Binder substitutions against a bacterial benzoate transporter

The target was a bacterial protein annotated as a benzoate transporter, possibly a single domain of it. The site lay along a stretch of beta strand and the loops and helices around it, and the binder was a minibinder of 74 residues.

Target sequence: MIVTRETVESFLFHEADLLDAMQVEDWLGLWAPECCYWVPCNDRDANGTDPGRQVSIIYDDRARLEDRVHRLMSSAAHSQRPRSRMRRVVGNIRFESREDEVHTRSNFVLAELRRGRQEVWSGVSQHRLLPAGDRFTIKAKTVLLTQSDMAIDNLTFLL

Starting binder sequence: MKVLLKFDGKVIQNVELGADELEGVKKYELASPGNYYEVTVKRVGDSVILSAWNLNKKEPADEFLKRLSVEKLN

Modelled complex:
């Protein structure tokens, strides 16, 4: 596969489409067999102070990511849940090729509509992508939420 | 009532607790490298009670709870 701005952007936009549509099993299919999905609570502290001690909103290896996706699918199969309608914009995309990986950084803004209320979420996504054949797989994703140091309810969707 | 939930002395959540039973309890899911925890922050009068449950092992998370604290802001 040839790594270009166009192929990187196409992947990130495709991921965003899957997430907005809650196609979580398809989204899981983008991930490498060994991976890390991380949404920290407070890594926006300018002094960055806890190298070995972390508590996070999400911190999944592959097995826990699969469990999370399956829990979301199980909830979707039961008619007793209100589903969020979502639209996100991904922009300010920067990337760098480094050996076998493509490291990306992008901003997102996400509108979430649920039961007639709309909330805005925003942040920075960092991906480590592995080119594999004619596509990318996600080796790692970190989401740095703008609200990471504010009151955040448990998320019922993926970032 | 407003409180700061802290982990190892660092603020991780701003929590607002109402006076009635429904608004006086908040729950948060938090992750560490090995486990997920459900943390409950509950108002009882002028006091705040913390509890923690290990979601993976399905048991109380006593060691994790020792690393949590609250600071009341009013």

All structures and binding changes described here were computed, and none was measured in the lab.

In the starting model, the binder's third strand met the target's strand through a backbone hydrogen bond from binder Ala31 to target Ser56. Binder Phe7, Ile12, Leu30 and Phe64 gathered around target Val55, while polar groups reached the target's Asp45, Arg53, Arg64, Arg68 and Arg71. A script chose the substitutions, and each trial was built on and compared with the best design so far, called the parent sequence.

Trial 1 was K27F, which likely lost to the parent sequence on predicted binding. Lys27, on the binder's third strand, had only grazed target Asn154, yet with phenylalanine there the binder could not be placed with confidence. So faint a contact did not explain the loss.

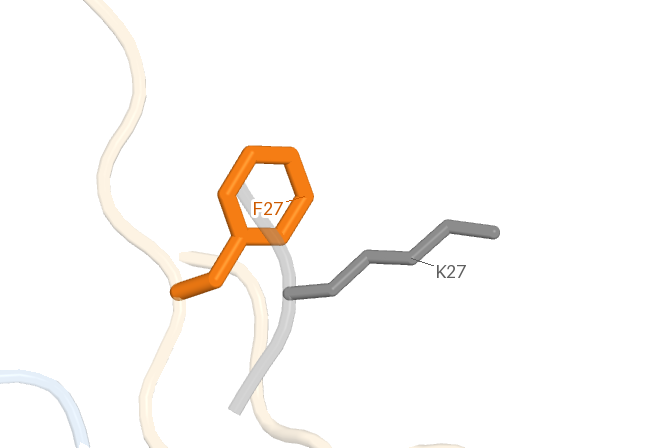
K27F, with no target residue near enough to draw; close-ups show the old side chain in gray, the new one in orange and target residues in blue. Each close-up shows one of several predicted models, with close polar atoms joined by dashes; the text follows the consensus of the predictions, so the two can differ.

With S32E+Y36E+R67E in trial 2, binding was expected to be poorer. Tyr36, on the binder's fourth strand, had hydrogen bonded to target Asp60, Arg68 and the backbone of Tyr59 while resting against Arg64. Binder Ser32, on the third strand, had made only light contact, and Arg67, on the binder's helix, had sat near the like charge of target Arg53. The variant gave no reliable complex. Losing the tyrosine's network may have outweighed any relief of repulsion, but the three effects could not be separated.

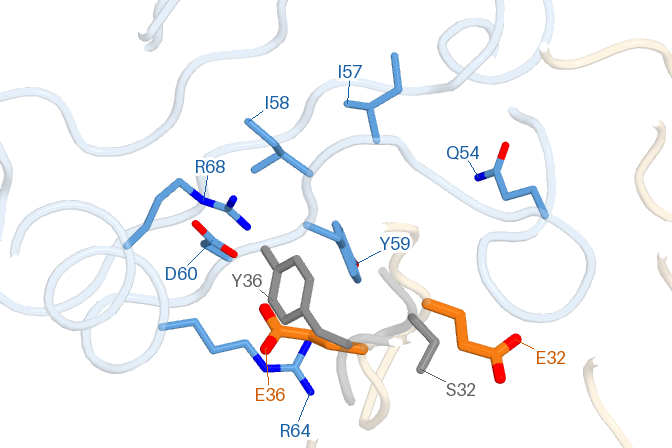
Y36E and S32E with target residues including Gln54, Tyr59, Asp60, Arg64 and Arg68.

In trial 3, E29F appeared detrimental to modelled binding. Glu29, on the binder's third strand, had formed a salt bridge with target Arg71 and a backbone hydrogen bond to target Asn154. The variant's position on the target was uncertain. A bulky, uncharged ring was plausibly a poor match for these polar surroundings.

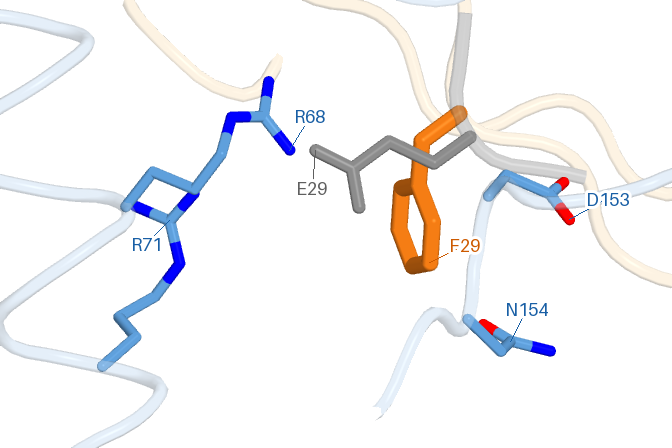
E29F with target Arg68, Arg71, Asp153 and Asn154.

In trial 4, K42E kept predicted binding steady. Neither side chain at this position on the binder's fourth strand made lasting contact with the target, which probably explained why reversing the charge mattered little. Elsewhere, binder Pro33 gained contact with target Gly52, while binder Gln13 and Asn14 lost hydrogen bonds to the target backbone. The starting design remained the parent sequence.

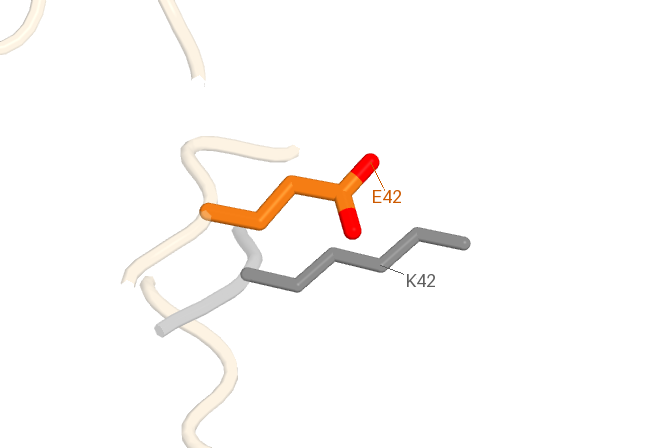
K42E, with no target residue close enough to be shown.

P33E, in trial 5, was predicted to strengthen binding. Pro33, in the loop after the binder's third strand, had leaned on target Tyr59, whereas Glu33 made a backbone-to-backbone hydrogen bond with target Gly52. Proline restricts the backbone and lacks an amide hydrogen, so its removal may have mattered more than the new charge. Binder Ser32 also settled against target Val55, although binder Ile12, Gln13 and Ala31 gave up interactions with target Val55, Ile152 and Tyr59, respectively. P33E was carried forward.

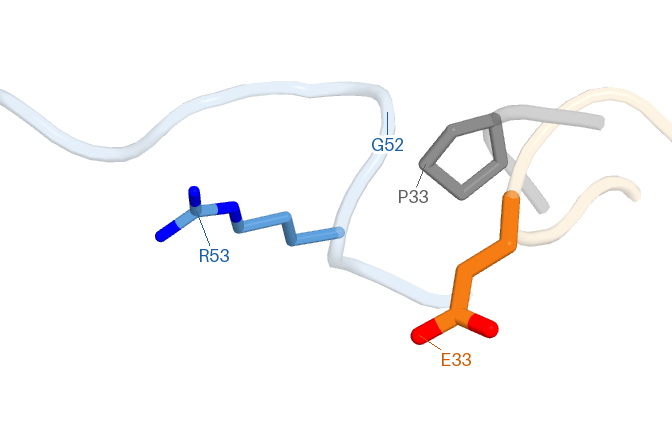
P33E near target Gly52 and Arg53, with the old binder laid onto the new pose.

With A31L in trial 6, the computed interaction suffered badly. Binder Ala31 had sat against target Ser56, where the two backbones were hydrogen bonded, and the leucine variant found no dependable binding position. There was probably too little room for a large side chain where the strands came so close.

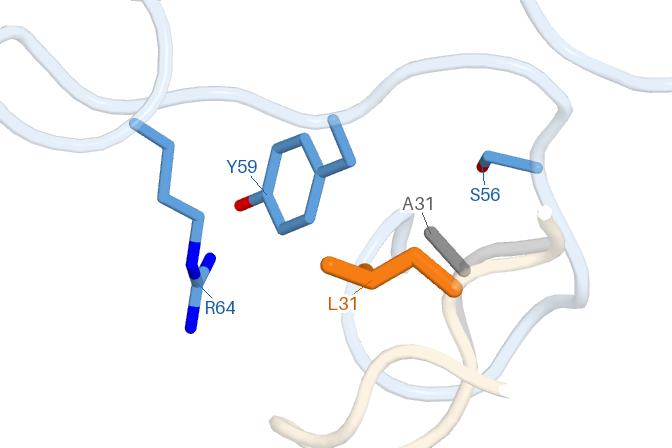
A31L with target Ser56, Tyr59 and Arg64.

Trial 7 combined V11K+K26R+L30Q and was predicted to lose heavily against the parent sequence. Val11, on the binder's second strand, had brushed target Asn42. On its third strand, Lys26 had no steady partner, while Leu30 had packed against target Val55. No convincing complex emerged. Putting polar glutamine into a hydrophobic contact was a reasonable suspect, though this trial did not isolate it.

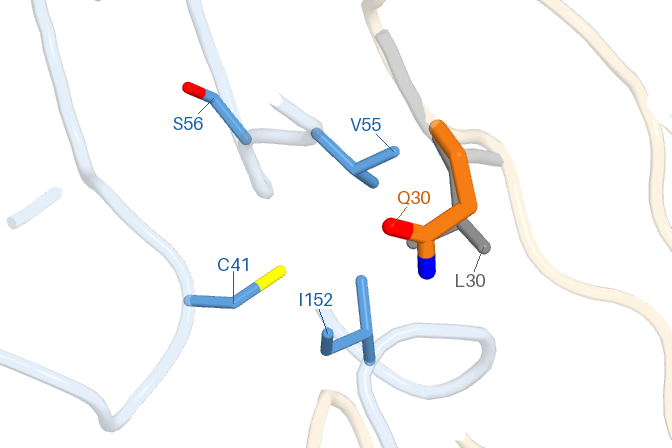
L30Q with target Cys41, Val55, Ser56 and Ile152.

With L30T alone in trial 8, binding was expected to be far poorer. Again the binder could not be placed reliably. Threonine is shorter and more polar than leucine, and probably could not cover target Val55 in the same way. Since threonine generally suits strands, the result pointed to lost hydrophobic packing as the likelier cause.

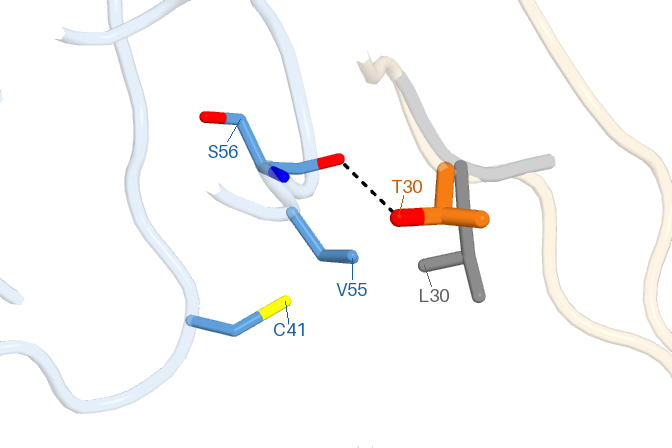
L30T with target Cys41, Val55 and Ser56.

G34A, in trial 9, appeared inconsequential for predicted binding. This binder loop residue hydrogen bonded to target Arg64 through its backbone, and alanine preserved that bond. The extra methyl group seemed tolerable, although binder Ser32 slipped away from target Val55. The parent sequence kept its glycine.

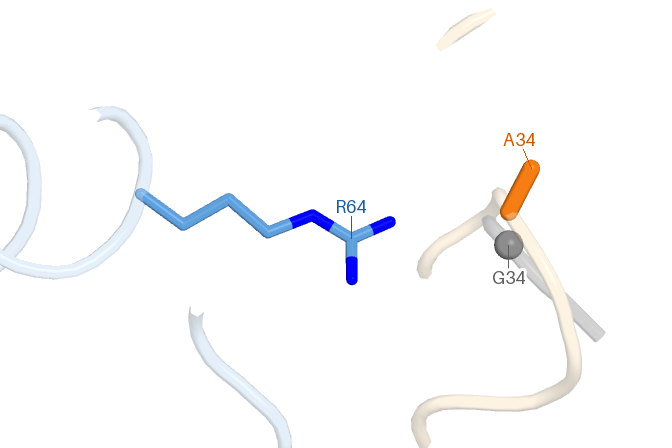
G34A beside target Arg64.

In trial 10, A31I+E33D+F64N sharply lowered computed binding. Binder Ala31 and Glu33 had supplied backbone bonds to target Ser56 and Gly52, and Phe64 had reached from the binder's helix to target Val55. The variant had no trustworthy pose. Crowding at position 31 would agree with the A31L result, but losing the aromatic ring or shortening the loop side chain could also have contributed.

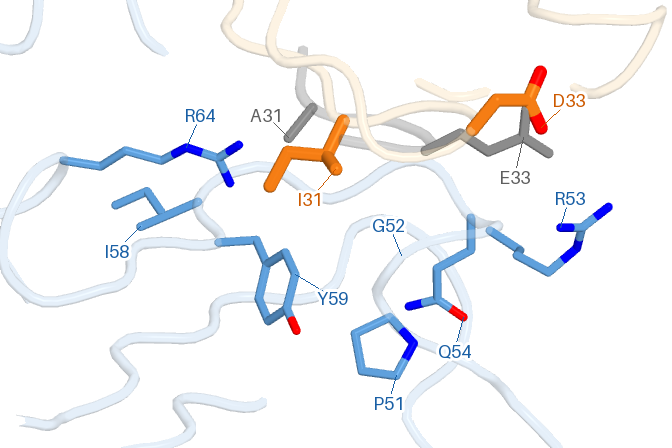
A31I and E33D with target residues including Gly52, Arg53, Tyr59 and Arg64.

N56W, in trial 11, weakened modelled binding. Asn56, in a binder loop, had scarcely reached target Arg64. Tryptophan lay against that arginine, and binder Ile12 regained contact with target Val55. These added contacts did not explain the poorer result, a reminder that touching more of the target need not help.

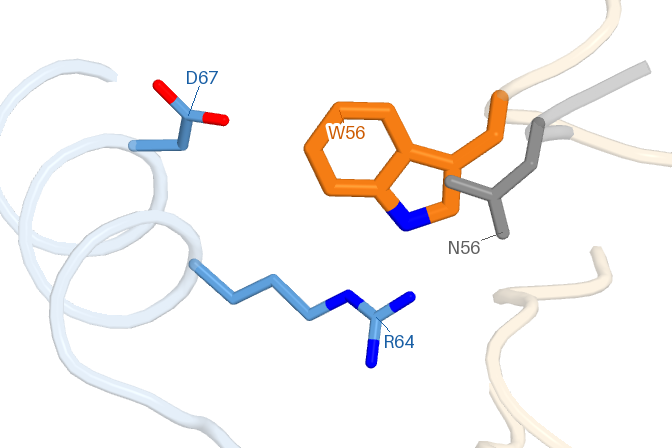
N56W with target Arg64 and Asp67.

With S32F in trial 12, the predicted interaction benefited greatly. Ser32, on the binder's third strand, had packed only against target Val55, while phenylalanine spread across target Arg53, Gln54 and Val55. Binder Ile12 also returned to that valine. The broad ring probably covered surface that serine was too small to reach. S32F joined P33E in the parent sequence.

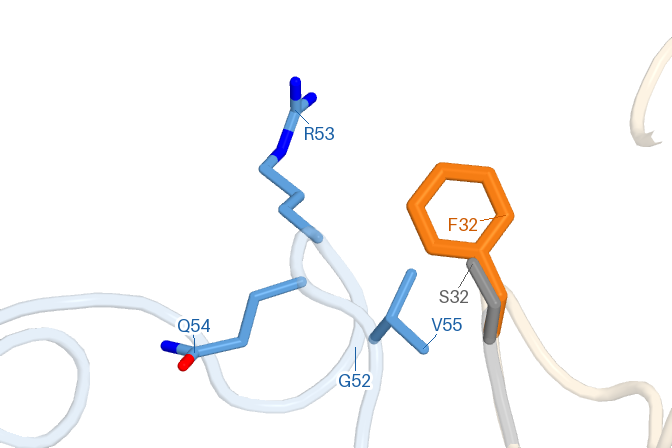
S32F with target Gly52, Arg53, Gln54 and Val55.

Trial 13 was Q13Y, a predicted loss against this new parent sequence. Gln13, on the binder's second strand, had lightly touched a patch including target Cys41, Ile57 and Met150. Tyrosine packed against Ile57, but neighboring binder Ile12 lost its hold on target Val55. The larger ring may have gained its contact by disturbing the packing next door.

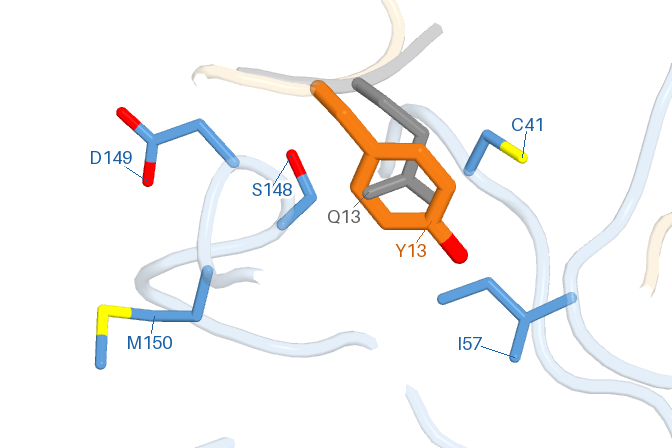
Q13Y with target Cys41, Ile57, Ser148, Asp149 and Met150.

When N14L was made in trial 14, binding was again expected to be poorer. Asn14, next along the binder's strand, had skimmed target Gln147 and Asp149, and leucine rested on target Met150 instead. Meanwhile, binder Glu29 lost a salt bridge that it made with target Arg68 in the parent sequence. The new hydrophobic contact brought no net benefit, though the cause of the decline was unclear.

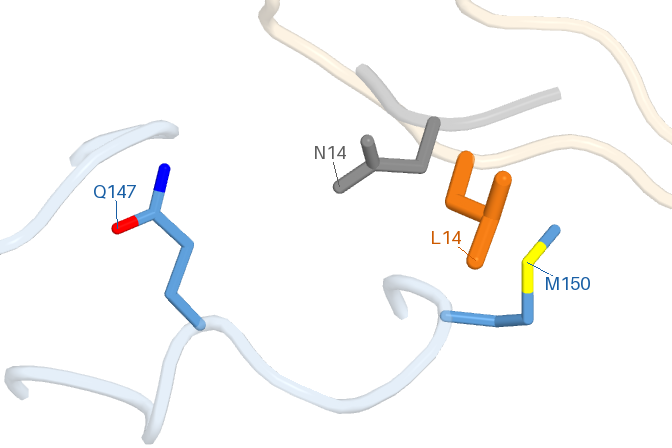
N14L with target Gln147 and Met150.

In trial 15, Q13L+E33N+N56D appeared beneficial to computed binding. Binder Leu13 traded glutamine's light contacts for a faint one with target Ile152, and binder Asn33 kept the backbone bond to target Gly52. Binder Asp56 turned a marginal contact with target Arg64 into a salt bridge. Elsewhere, binder Tyr28 gained packing against target Asp153, and binder Glu29 lost its bridge to target Arg68. The new charge pair was an appealing explanation, but none of these substitutions was tested alone. All three were carried forward.

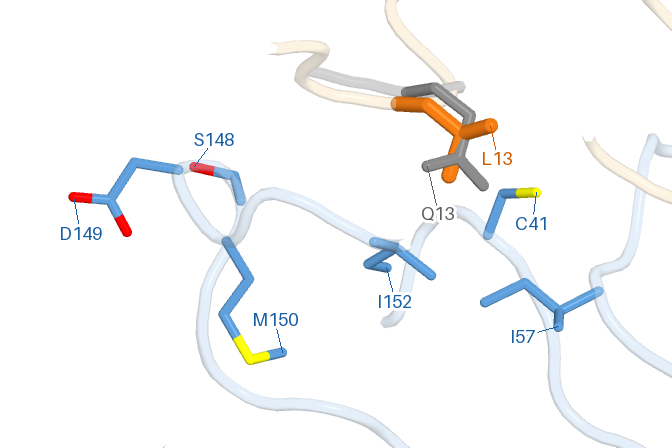
Q13L with target residues including Cys41, Ile57, Met150 and Ile152.

In trial 16, E29S+A31S+F32Y held predicted binding about level. Binder Ser29 gave up the salt bridge to target Arg71 and only brushed target Ile57 and Asn154. Binder Ser31 kept the backbone bond to target Ser56 and nestled against it, while binder Tyr32 covered the same residues as phenylalanine. Binder Asn14 lost its packing on target Asp149. A small residue at 31 and a ring at 32 seemed to preserve the fit, and the Arg71 bridge looked dispensable, though gains and losses could have cancelled. The parent sequence stayed unchanged.

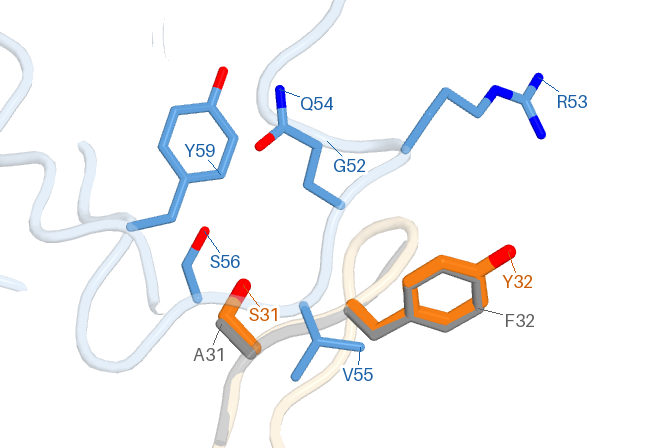
F32Y and A31S with target residues including Arg53, Gln54, Val55 and Ser56.

F7E+K10Q+F32L, in trial 17, was predicted to weaken binding severely. On the binder's first strand, Glu7 still touched target Val55 and added a hydrogen bond to its backbone, but brought a charge into a hydrophobic cluster. On the second strand, Gln10 exchanged a salt bridge with target Asp45 for a hydrogen bond to target Arg44. Binder Leu32 reached target Gln54 and Val55 but no longer Arg53. Any of these changes could have shared in the loss.

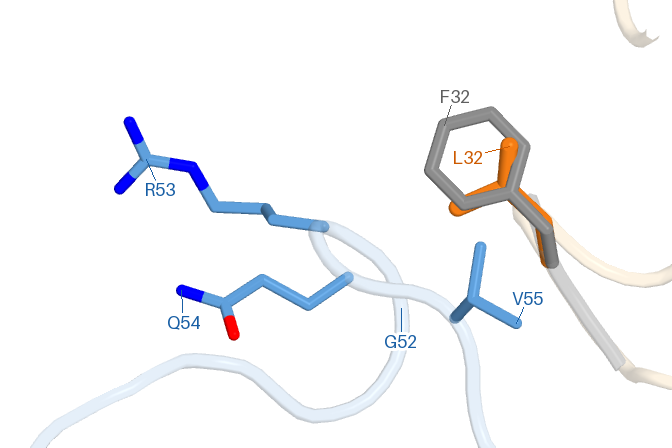
F32L with target Gly52, Arg53, Gln54 and Val55.

With D56Y in trial 18, the modelled interaction suffered. Tyrosine in this binder loop replaced the salt bridge to target Arg64 with a hydrogen bond and packing. Binder Lys26 lost a salt bridge to target Asp153, and binder Tyr28 and Tyr36 lost packing against target Asp153 and Arg64, respectively. Together with N56W, this suggested that large aromatic side chains suited the position less well than small polar ones.

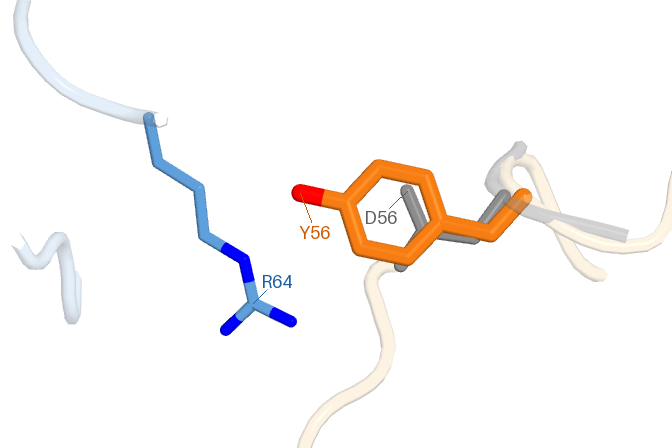
D56Y beside target Arg64.

The best design overall came from trial 15. It differed from the start by Q13L+S32F+P33N+N56D and was predicted to bind far better, with a confidently modelled interface.

Final binder sequence: MKVLLKFDGKVILNVELGADELEGVKKYELAFNGNYYEVTVKRVGDSVILSAWNLDKKEPADEFLKRLSVEKLN

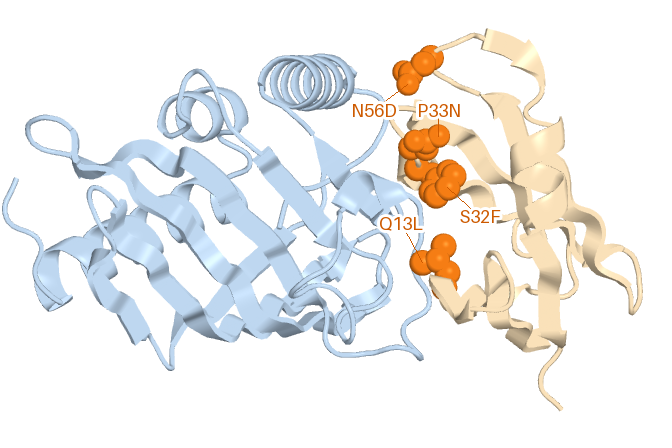
The whole final complex, with the target in pale blue, the binder in pale orange and the side chains that differ from the start as orange spheres.

The predictions favored a binder that surrounded target Val55 with hydrophobic side chains and held its own backbone close to target Ser56 and Gly52. Binder Phe7, Ile12, Leu30 and Phe64 formed that cluster, with the most direct evidence for Leu30. Beside it, the preferred pattern was a small residue at binder position 31, an aromatic ring at 32, and a residue at 33 able to make the backbone bond, as glutamate and asparagine did and proline did not.

Around this center, the favored design paired the target's charges with polar partners: binder Tyr36 with target Asp60 and Arg68, binder Lys10 and Lys26 with target Asp45 and Asp153, and binder Glu29 and Asp56 with target Arg71 and Arg64. The individual worth of those pairs was less certain. The predictions argued against polar replacements for binder Leu30, bulk at 31, leucine at 14, and the aromatic rings tried at 13, 27, 29 and 56.